A binder for this site on YtxJ, a bacillithiol system redox-active protein from an Acidobacteriota bacterium, has to cover helices and loops where greasy side chains lie next to charged ones. Burying a nonpolar surface pays only if the shapes fit, while burying a polar group costs it its water. The binder here is a nanobody, and each design mutates the best one so far, called the working design. All structures and binding outcomes are computational estimates, and none has been measured.

Target sequence: MIVDLRQDHDLEDLVDRSKTDPVLIFKHSTQCPISAQAYEEFTDFAEGARGLVCGAVLVIENRRLSNAIAERFGLRHESPQALLIKDGRVVWHASHWSITSESLTEALVSYAESTHQRN

Starting nanobody: QVQLQESGGGLVAAGGSLRLSCAASGNISKFVTMGWYRQAPGKERELVASIILGTTKRYADSVKGRFTISRDNAKNTVYLAMASLKPEDTAVYYCAAGENLYRVLFSGGGDAYDYWGQGTQVTVSS

Backbone model:
């Protein structure tokens, strides 16, 4: 399930959740063909990784929130842009054509290997 | 309904080789992961090897360099090539498949996988 981010508290809820579980945030422009393709990749990825907390922000419709994300994480705004968050920090990000199901998968696998010890 | 069927088990002398096969009744491209588990008498089931998204391979430390997992999409089959076999490799080997990447990465163990085969016995004599 992908959470629709519209207000500051929506972002704060995801940042708080990132203290427990990794969170993936997608910045989407509804007027950009590159963003439309990347969004398709993101939603396909999220379907195959049910349990991962995912949020999406429409950067034109929610410009203030989109800018707040860039300010909070100290990361230049881009759209499309994907951010993997843990403990309130960006642990991985990608933009534009770099956002694919493959790169999202590699990011999650790499995160799991670097922080989660084998049980 | 997906069904997994293992084959290729048997009795082999230490230092020998076996190749296990796992045939799926459906198209394996839908699985995020497929893998092999084993369970020795009196022990918990443990991961042996897995393929994630058809390309990323993982191995238990105890089998690295001796076992190789591979996939043949045309035959809907996953293989486990086992070389330099040791008596401690004696176990029932199970094929497993999963559709959820998050559960595979963060849950671990058997509840990460949706489908399991019946198992095939591998016995390595000293």
């Amino acid at each position: 399930m992908i959470v629709d981010l519209r207000q500051d508290h929506d972002l704060e809820d995801l940042v708080d959740r990132s203290k427990t579980d990794p969170v993936l945030i997608f910045k989407h422009s509804t007027q950009c063909p590159i963003s439309a393709q990347a969004y398709e990749e993101f939603t396909d990825f999220a379907e195959g990784a049910r349990g991962l907390v995912c949020g999406a922000v429409l950067v034109i419709e929610n410009r203030r929130l989109s800018n707040a994300i860039a300010e909070r994480f100290g990361l230049r705004h881009e759209s499309p842009q994907a951010l993997l968050i843990k403990d309130g920090r960006v642990v991985w990000h990608a933009s534009h054509w770099s956002i694919t199901s493959e790169s999202l998968t590699e990011a999650l696998v790499s995160y799991a290997e670097s922080t989660h010890q084998r049980n | 309904q997906v069904q997994l069927q293992e084959s290729g088990g048997g009795l082999v002398a230490a230092g020998g080789s076996l190749r296990l096969s796992c045939a799926a009744s459906g198209n394996i491209s839908k699985f995020v992961t497929m893998g092999w588990y084993r369970q020795a008498p009196g022990k918990e089931r443990e991961l042996v090897a897995s393929i994630i998204l058809g390309t990323t391979k993982r191995y238990a430390d105890s089998v690295k360099g001796r076992f190789t997992i591979s996939r043949d999409n045309a035959k809907n089959t996953v293989y486990l090539a086992m070389a330099s076999l040791k008596p401690e490799d004696t176990a029932v080997y199970y094929c497993a498949a999963g559709e959820n990447l998050y559960r595979v990465l963060f849950s671990g163990g058997g509840d990460a996988y949706d489908y399991w085969g019946q198992g095939t016995q591998v016995t390595v004599s000293s």

Residues are numbered sequentially along each chain, without an antibody numbering scheme. At the start, the nanobody's CDR3 makes most of the contacts through Leu101, Tyr102, Leu105 and Phe106, while CDR2 adds Leu53 and Arg58.

Y59K/L105S makes the nanobody far less likely to bind, by the model. Tyr59 in CDR2 has no lasting contact, but Leu105 lies against the target's helical Leu108, Val109 and Ala112. The mutant cannot be placed reliably. Small, polar serine probably leaves that nonpolar patch uncovered, though Y59K may contribute.

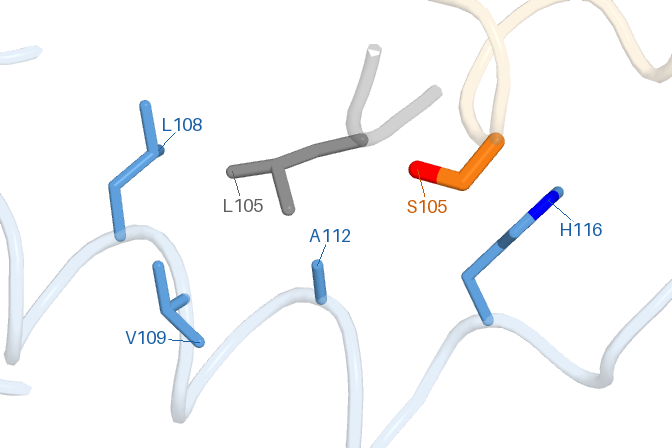
L105S overlaid on the earlier pose beside target Leu108, Val109, Ala112 and His116, with the old side chain gray, the new one orange and target residues blue. Each close-up shows one of several predicted models, with close polar atoms joined by dashes; the description keeps to bonds found in a majority of the models.

With Y102T/L105I, the model rates binding less likely. Tyr102 rests on the target's loop at Ala49, Gly51 and Leu52, and Leu105 on the helix, but no dependable arrangement emerges once both change. Threonine and isoleucine branch close to the backbone, which may spoil the fit at either position.

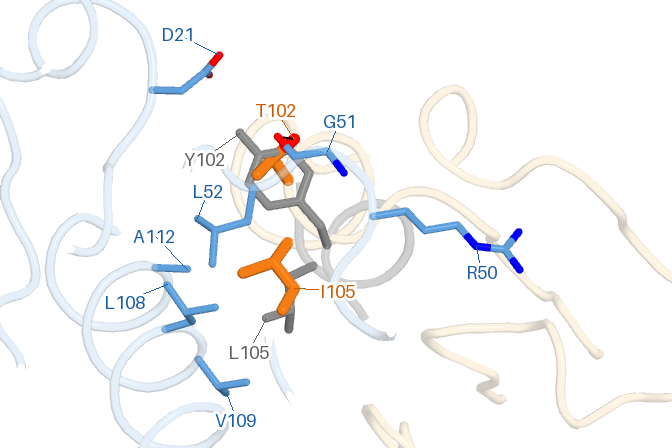
Y102T/L105I with target Gly51, Leu52, Leu108, Val109 and Ala112.

R58P/F106Y is far less likely to bind, by the model. Arg58 forms a salt bridge with target Glu113, and Phe106 sits against target Leu108, Tyr111 and Ala112. The mutant's position is uncertain, so the causes are inferred: proline removes the charge and constrains the backbone, while tyrosine brings a hydroxyl to a largely nonpolar contact.

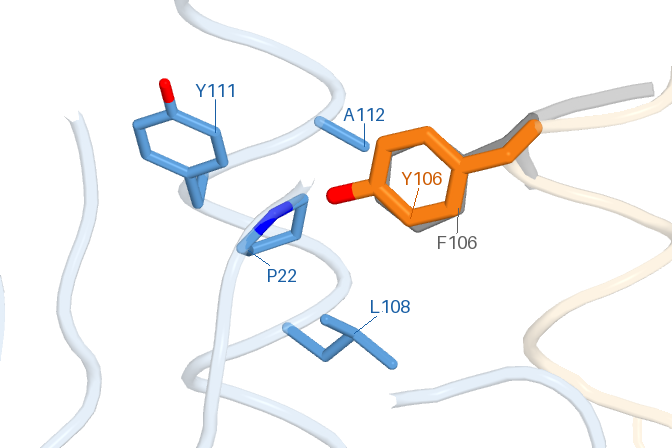
F106Y with target Pro22, Leu108, Tyr111 and Ala112.

The predicted chance of binding drops steeply with G98K/L101F. Gly98 in CDR3 makes no consistent contact, whereas Leu101 nestles among target Phe45, Ala49, Thr105 and Leu108, with a backbone hydrogen bond to target Gly48. The model finds no convincing complex. Phenylalanine may fit poorly here, or lysine may disturb the loop.

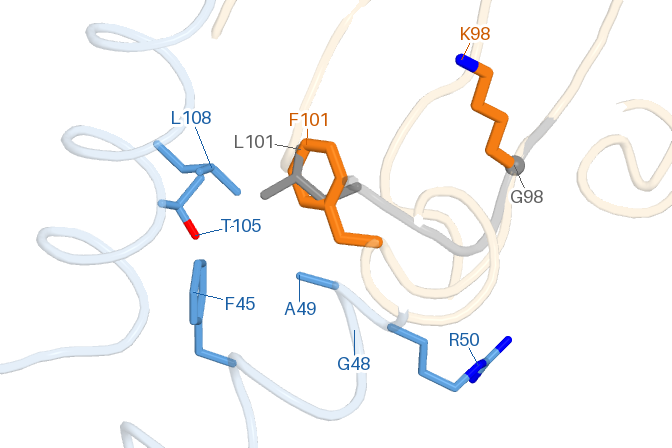
L101F/G98K overlaid on the earlier pose near target Phe45, Gly48, Ala49, Thr105 and Leu108.

T33V/Y102L is more likely to bind, by the model. Position 33 in CDR1 stays off the target before and after. Leu102 keeps tyrosine's contacts with target Gly51 and Leu52 and exchanges target Ala49 for Asp21. In CDR2, Ile52 now reaches target Thr105 and Val109, and Leu53 reaches target Phe45. Meanwhile, Asn100 and Leu101 lose their hydrogen bonds to the target loop's backbone, and Leu101 leaves target Thr105. The smaller side chain at 102 may let CDR2 settle closer, although this pair cannot assign the credit. This becomes the working design.

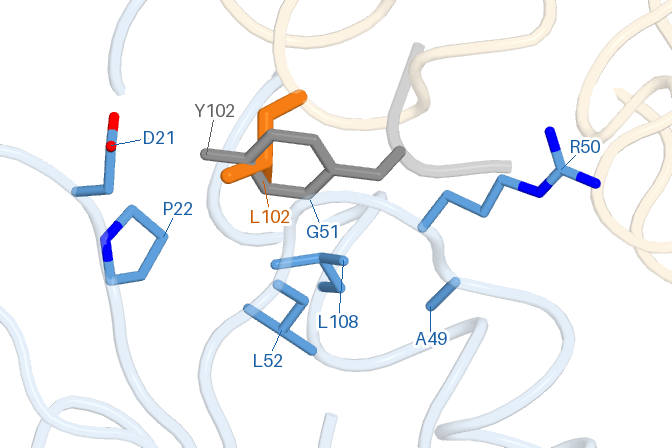
Y102L with target Asp21, Ala49, Gly51 and Leu52.

L53V/R58A leaves the nanobody much less likely to bind in the model. In the working design, Leu53 touches target Phe45, Gly48, Ala49 and Thr105, while Arg58 pairs with target Glu106 and Glu113. With both shortened, no trustworthy placement remains. Lost nonpolar reach, lost charge or both could be responsible.

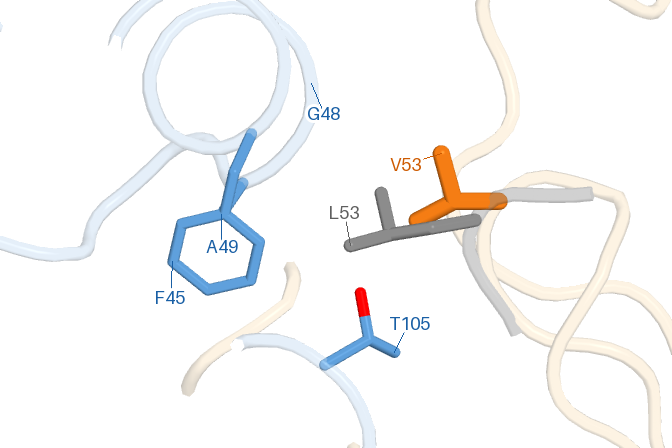
L53V overlaid on the earlier pose near target Phe45, Gly48, Ala49 and Thr105.

By the model, L102I/L105I/F106L is less likely to bind. Ile102 keeps leucine's partners, but Ile105 loses target Val109 and Leu106 loses target Leu108. A backbone hydrogen bond to target His116 moves from position 105 to 106. New contacts, from Thr56 to target Thr105 and from Leu101 to the backbone of target Arg50, apparently do not make up for thinner coverage of the helix. Even swaps among hydrophobic residues change shape.

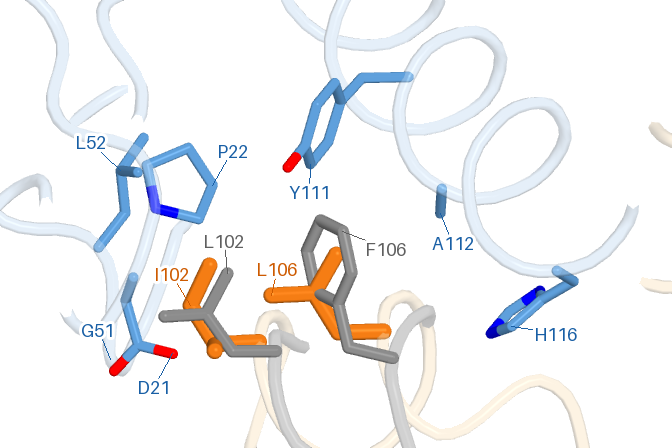
F106L/L102I with target Pro22, Gly51, Leu52, Tyr111, Ala112 and His116.

S107K leaves the modelled likelihood of binding essentially unchanged. Neither serine nor lysine at this CDR3 position holds a contact with the target, so the new charge presumably stays in water. The mutation is not kept.

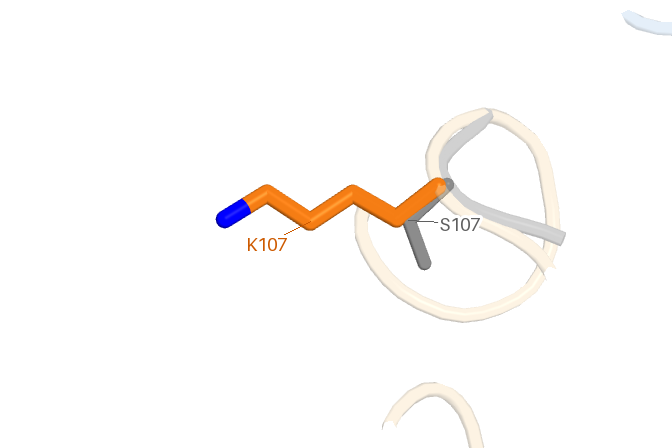
S107K, with no target residue near enough to draw.

Binding becomes far less likely, by the model, with L102Y/L105P. Leu102 touches the target's loops, and Leu105 both covers the helix and hydrogen-bonds through its backbone to target His116. The mutant has no well-defined position on the target. Proline lacks leucine's reach and restricts the backbone, and the returning tyrosine may add to the damage.

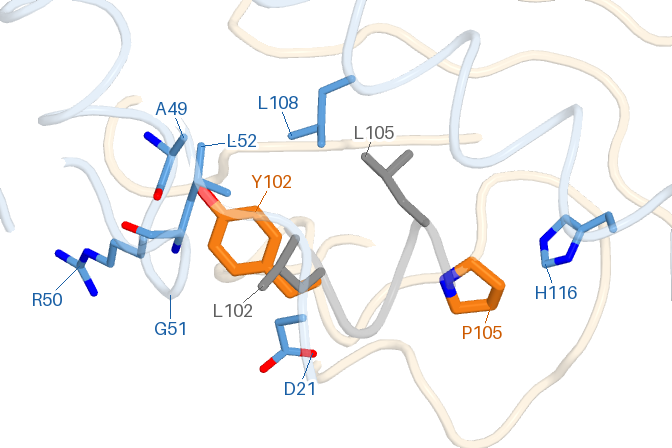
L102Y/L105P overlaid on the earlier pose near target Gly51, Leu52, Leu108 and His116.

L53F/L101Y/L105Q lowers the predicted chance of binding. Phe53 keeps leucine's contacts and adds target Leu108. Tyr101 moves off target Ala49 toward Val109 and Ala112, while Gln105 retains only target Ala112. Smaller gains appear elsewhere, but Ile52 loses target Thr105 and Arg58 loses target Val109. The rings seem to rearrange the interface, and polar glutamine is probably a poor cover for the helix.

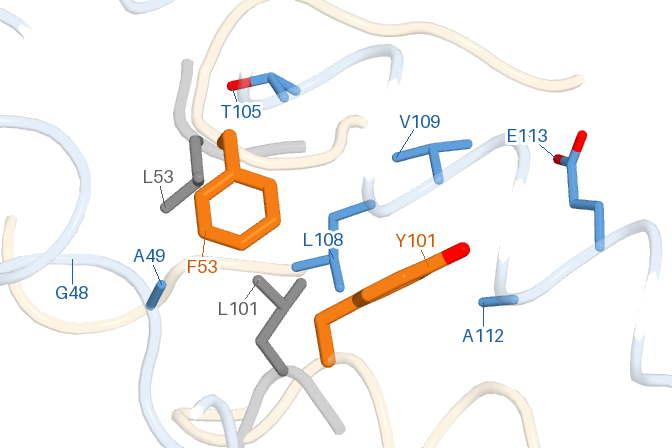
L53F/L101Y with target Gly48, Ala49, Thr105, Leu108, Val109 and Ala112.

The model finds R58K/N100I/L105R far less likely to bind. The nanobody sits differently on the target. Lys58 keeps the salt bridge to target Glu113 but not to Glu106. Position 100 trades a faint contact with target Arg50 for one with Val109, and Arg105 leaves the helix to graze target Gly51. A charge at 105 plausibly suits the nonpolar patch badly, though any of the three could drive the shift.

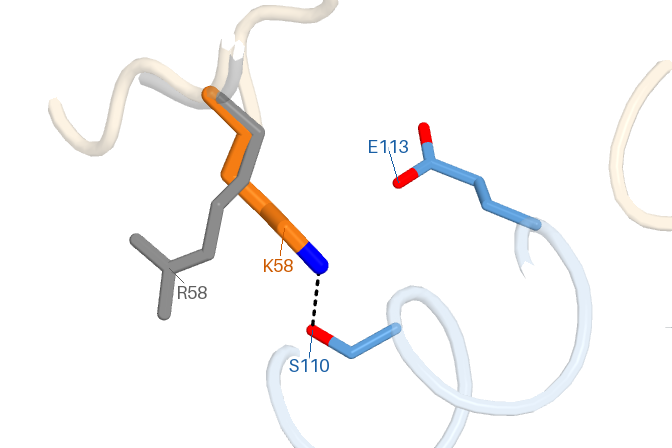
R58K with target Ser110 and Glu113, the old binder overlaid on the new pose.

T56V makes binding more likely, by the model. Thr56 in CDR2 only brushes target Glu102, Thr105, Glu106 and Val109, whereas valine sits firmly against target Thr105 and Glu106. Phe106 also gains a backbone hydrogen bond to target His116. Valine has nearly threonine's shape with a methyl in place of the hydroxyl, so it probably costs less to bury against these side chains' carbon atoms. The working design now carries T56V.

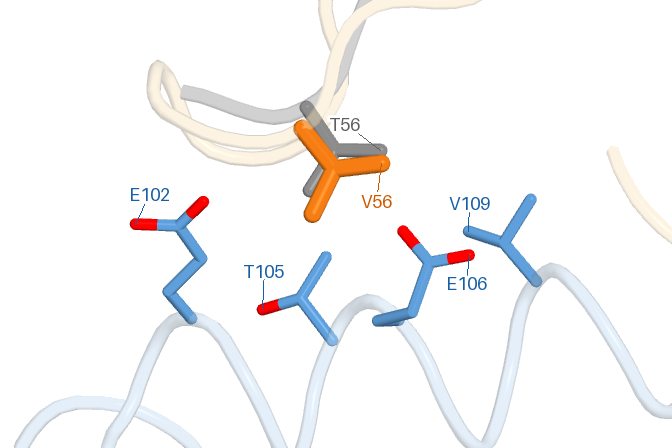
T56V with target Glu102, Thr105, Glu106 and Val109.

With G98T/S107K/D114A, the nanobody is more likely to bind in the model. None of the three new CDR3 residues holds a contact with the target. Position 107 gives up a faint touch on target His116, Leu101 loses target Leu108, and Phe106 loses its hydrogen bond to target His116. The contacts therefore do not explain the gain. Loop shape or a more positive charge facing an acidic helix might, although S107K alone made no difference earlier. All three mutations are carried forward.

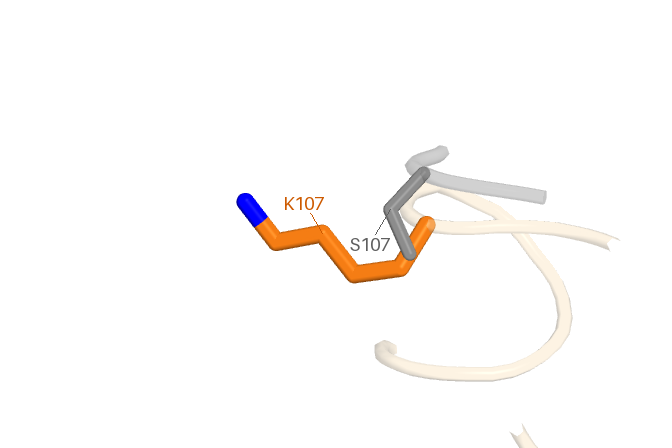
S107K, with no target residue within drawing range.

L102Y is far less likely to bind, by the model. Tyrosine keeps target Gly51 and Leu52 and regains Ala49, and the backbone hydrogen bonds from Asn100 and Leu101 to the target loop return. However, Ile52 loses target Val109, and Leu53 loses target Phe45 and Gly48. This single reversal suggests that leucine drove the earlier gain from T33V/Y102L, probably by letting CDR2 lie closer.

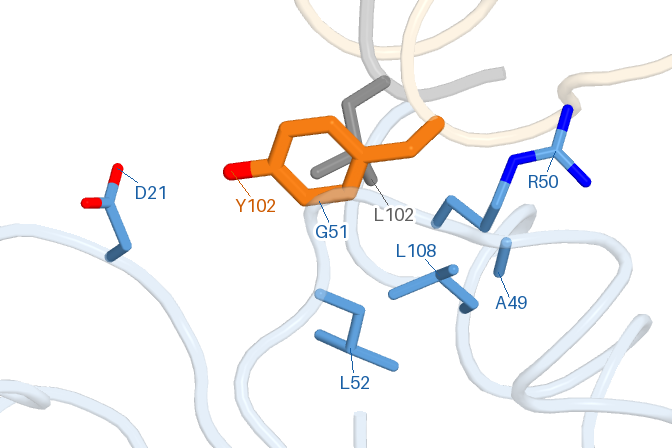
L102Y with target Ala49, Arg50, Gly51 and Leu52.

V56K sharply reduces the modelled likelihood of binding. Lysine forms a salt bridge with target Glu106, but valine's snug contact with target Thr105 and Glu106 disappears, as does that of Thr55 with target Glu102. An exposed ion pair competes with water and here seems worth less than a compact nonpolar fit.

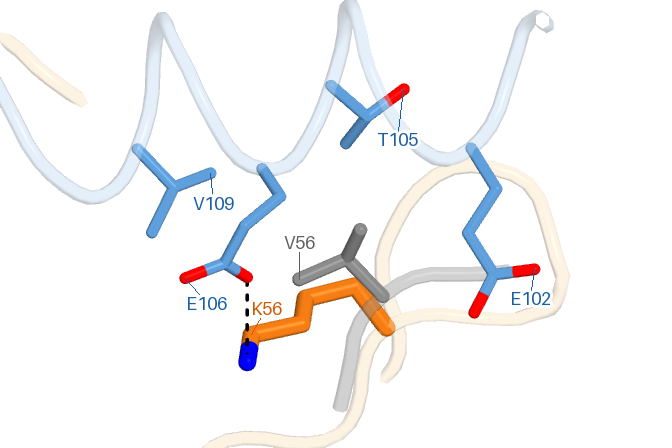
V56K with target Glu102, Thr105, Glu106 and Val109.

The best design overall is T33V/T56V/G98T/Y102L/S107K/D114A. By the model, it is far more likely to bind than the starting nanobody, and its interface is predicted with confidence.

Final nanobody: QVQLQESGGGLVAAGGSLRLSCAASGNISKFVVMGWYRQAPGKERELVASIILGTVKRYADSVKGRFTISRDNAKNTVYLAMASLKPEDTAVYYCAATENLLRVLFKGGGDAYAYWGQGTQVTVSS

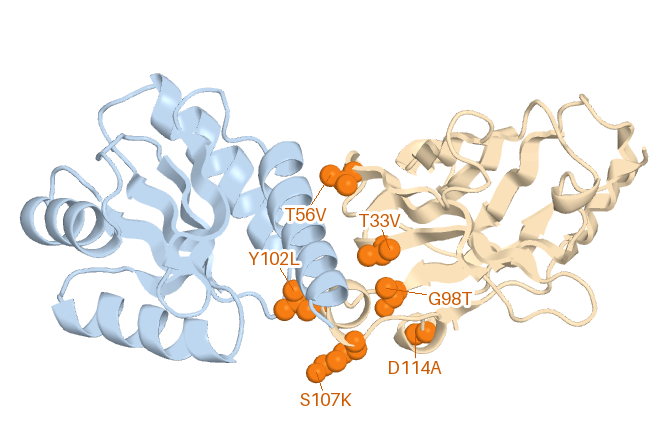
The final complex, with the target pale blue, the nanobody pale orange and the side chains that differ from the start as orange spheres.

The predictions favor a binder that covers this target with well-fitted nonpolar side chains. The clearest preferences, each tested by a single mutation, are leucine over tyrosine at 102, against target Gly51 and Leu52, and valine over threonine or lysine at 56, against target Thr105 and Glu106.

They also favor keeping Leu105 and Phe106 over the target's Leu108, Val109, Tyr111 and Ala112, with Ile52, Leu53 and Leu101 covering its Phe45, Gly48, Ala49 and Thr105. Arg58 supplies positive charge where it can reach both target Glu106 and Glu113. Evidence for these positions is less direct, coming from contacts and combined mutations.

The changes to avoid, by the model, are polar residues, charges or proline at 105, aromatic rings at 101, tyrosine at 102, and any added hydrogen bond or salt bridge that comes at the expense of close nonpolar contact.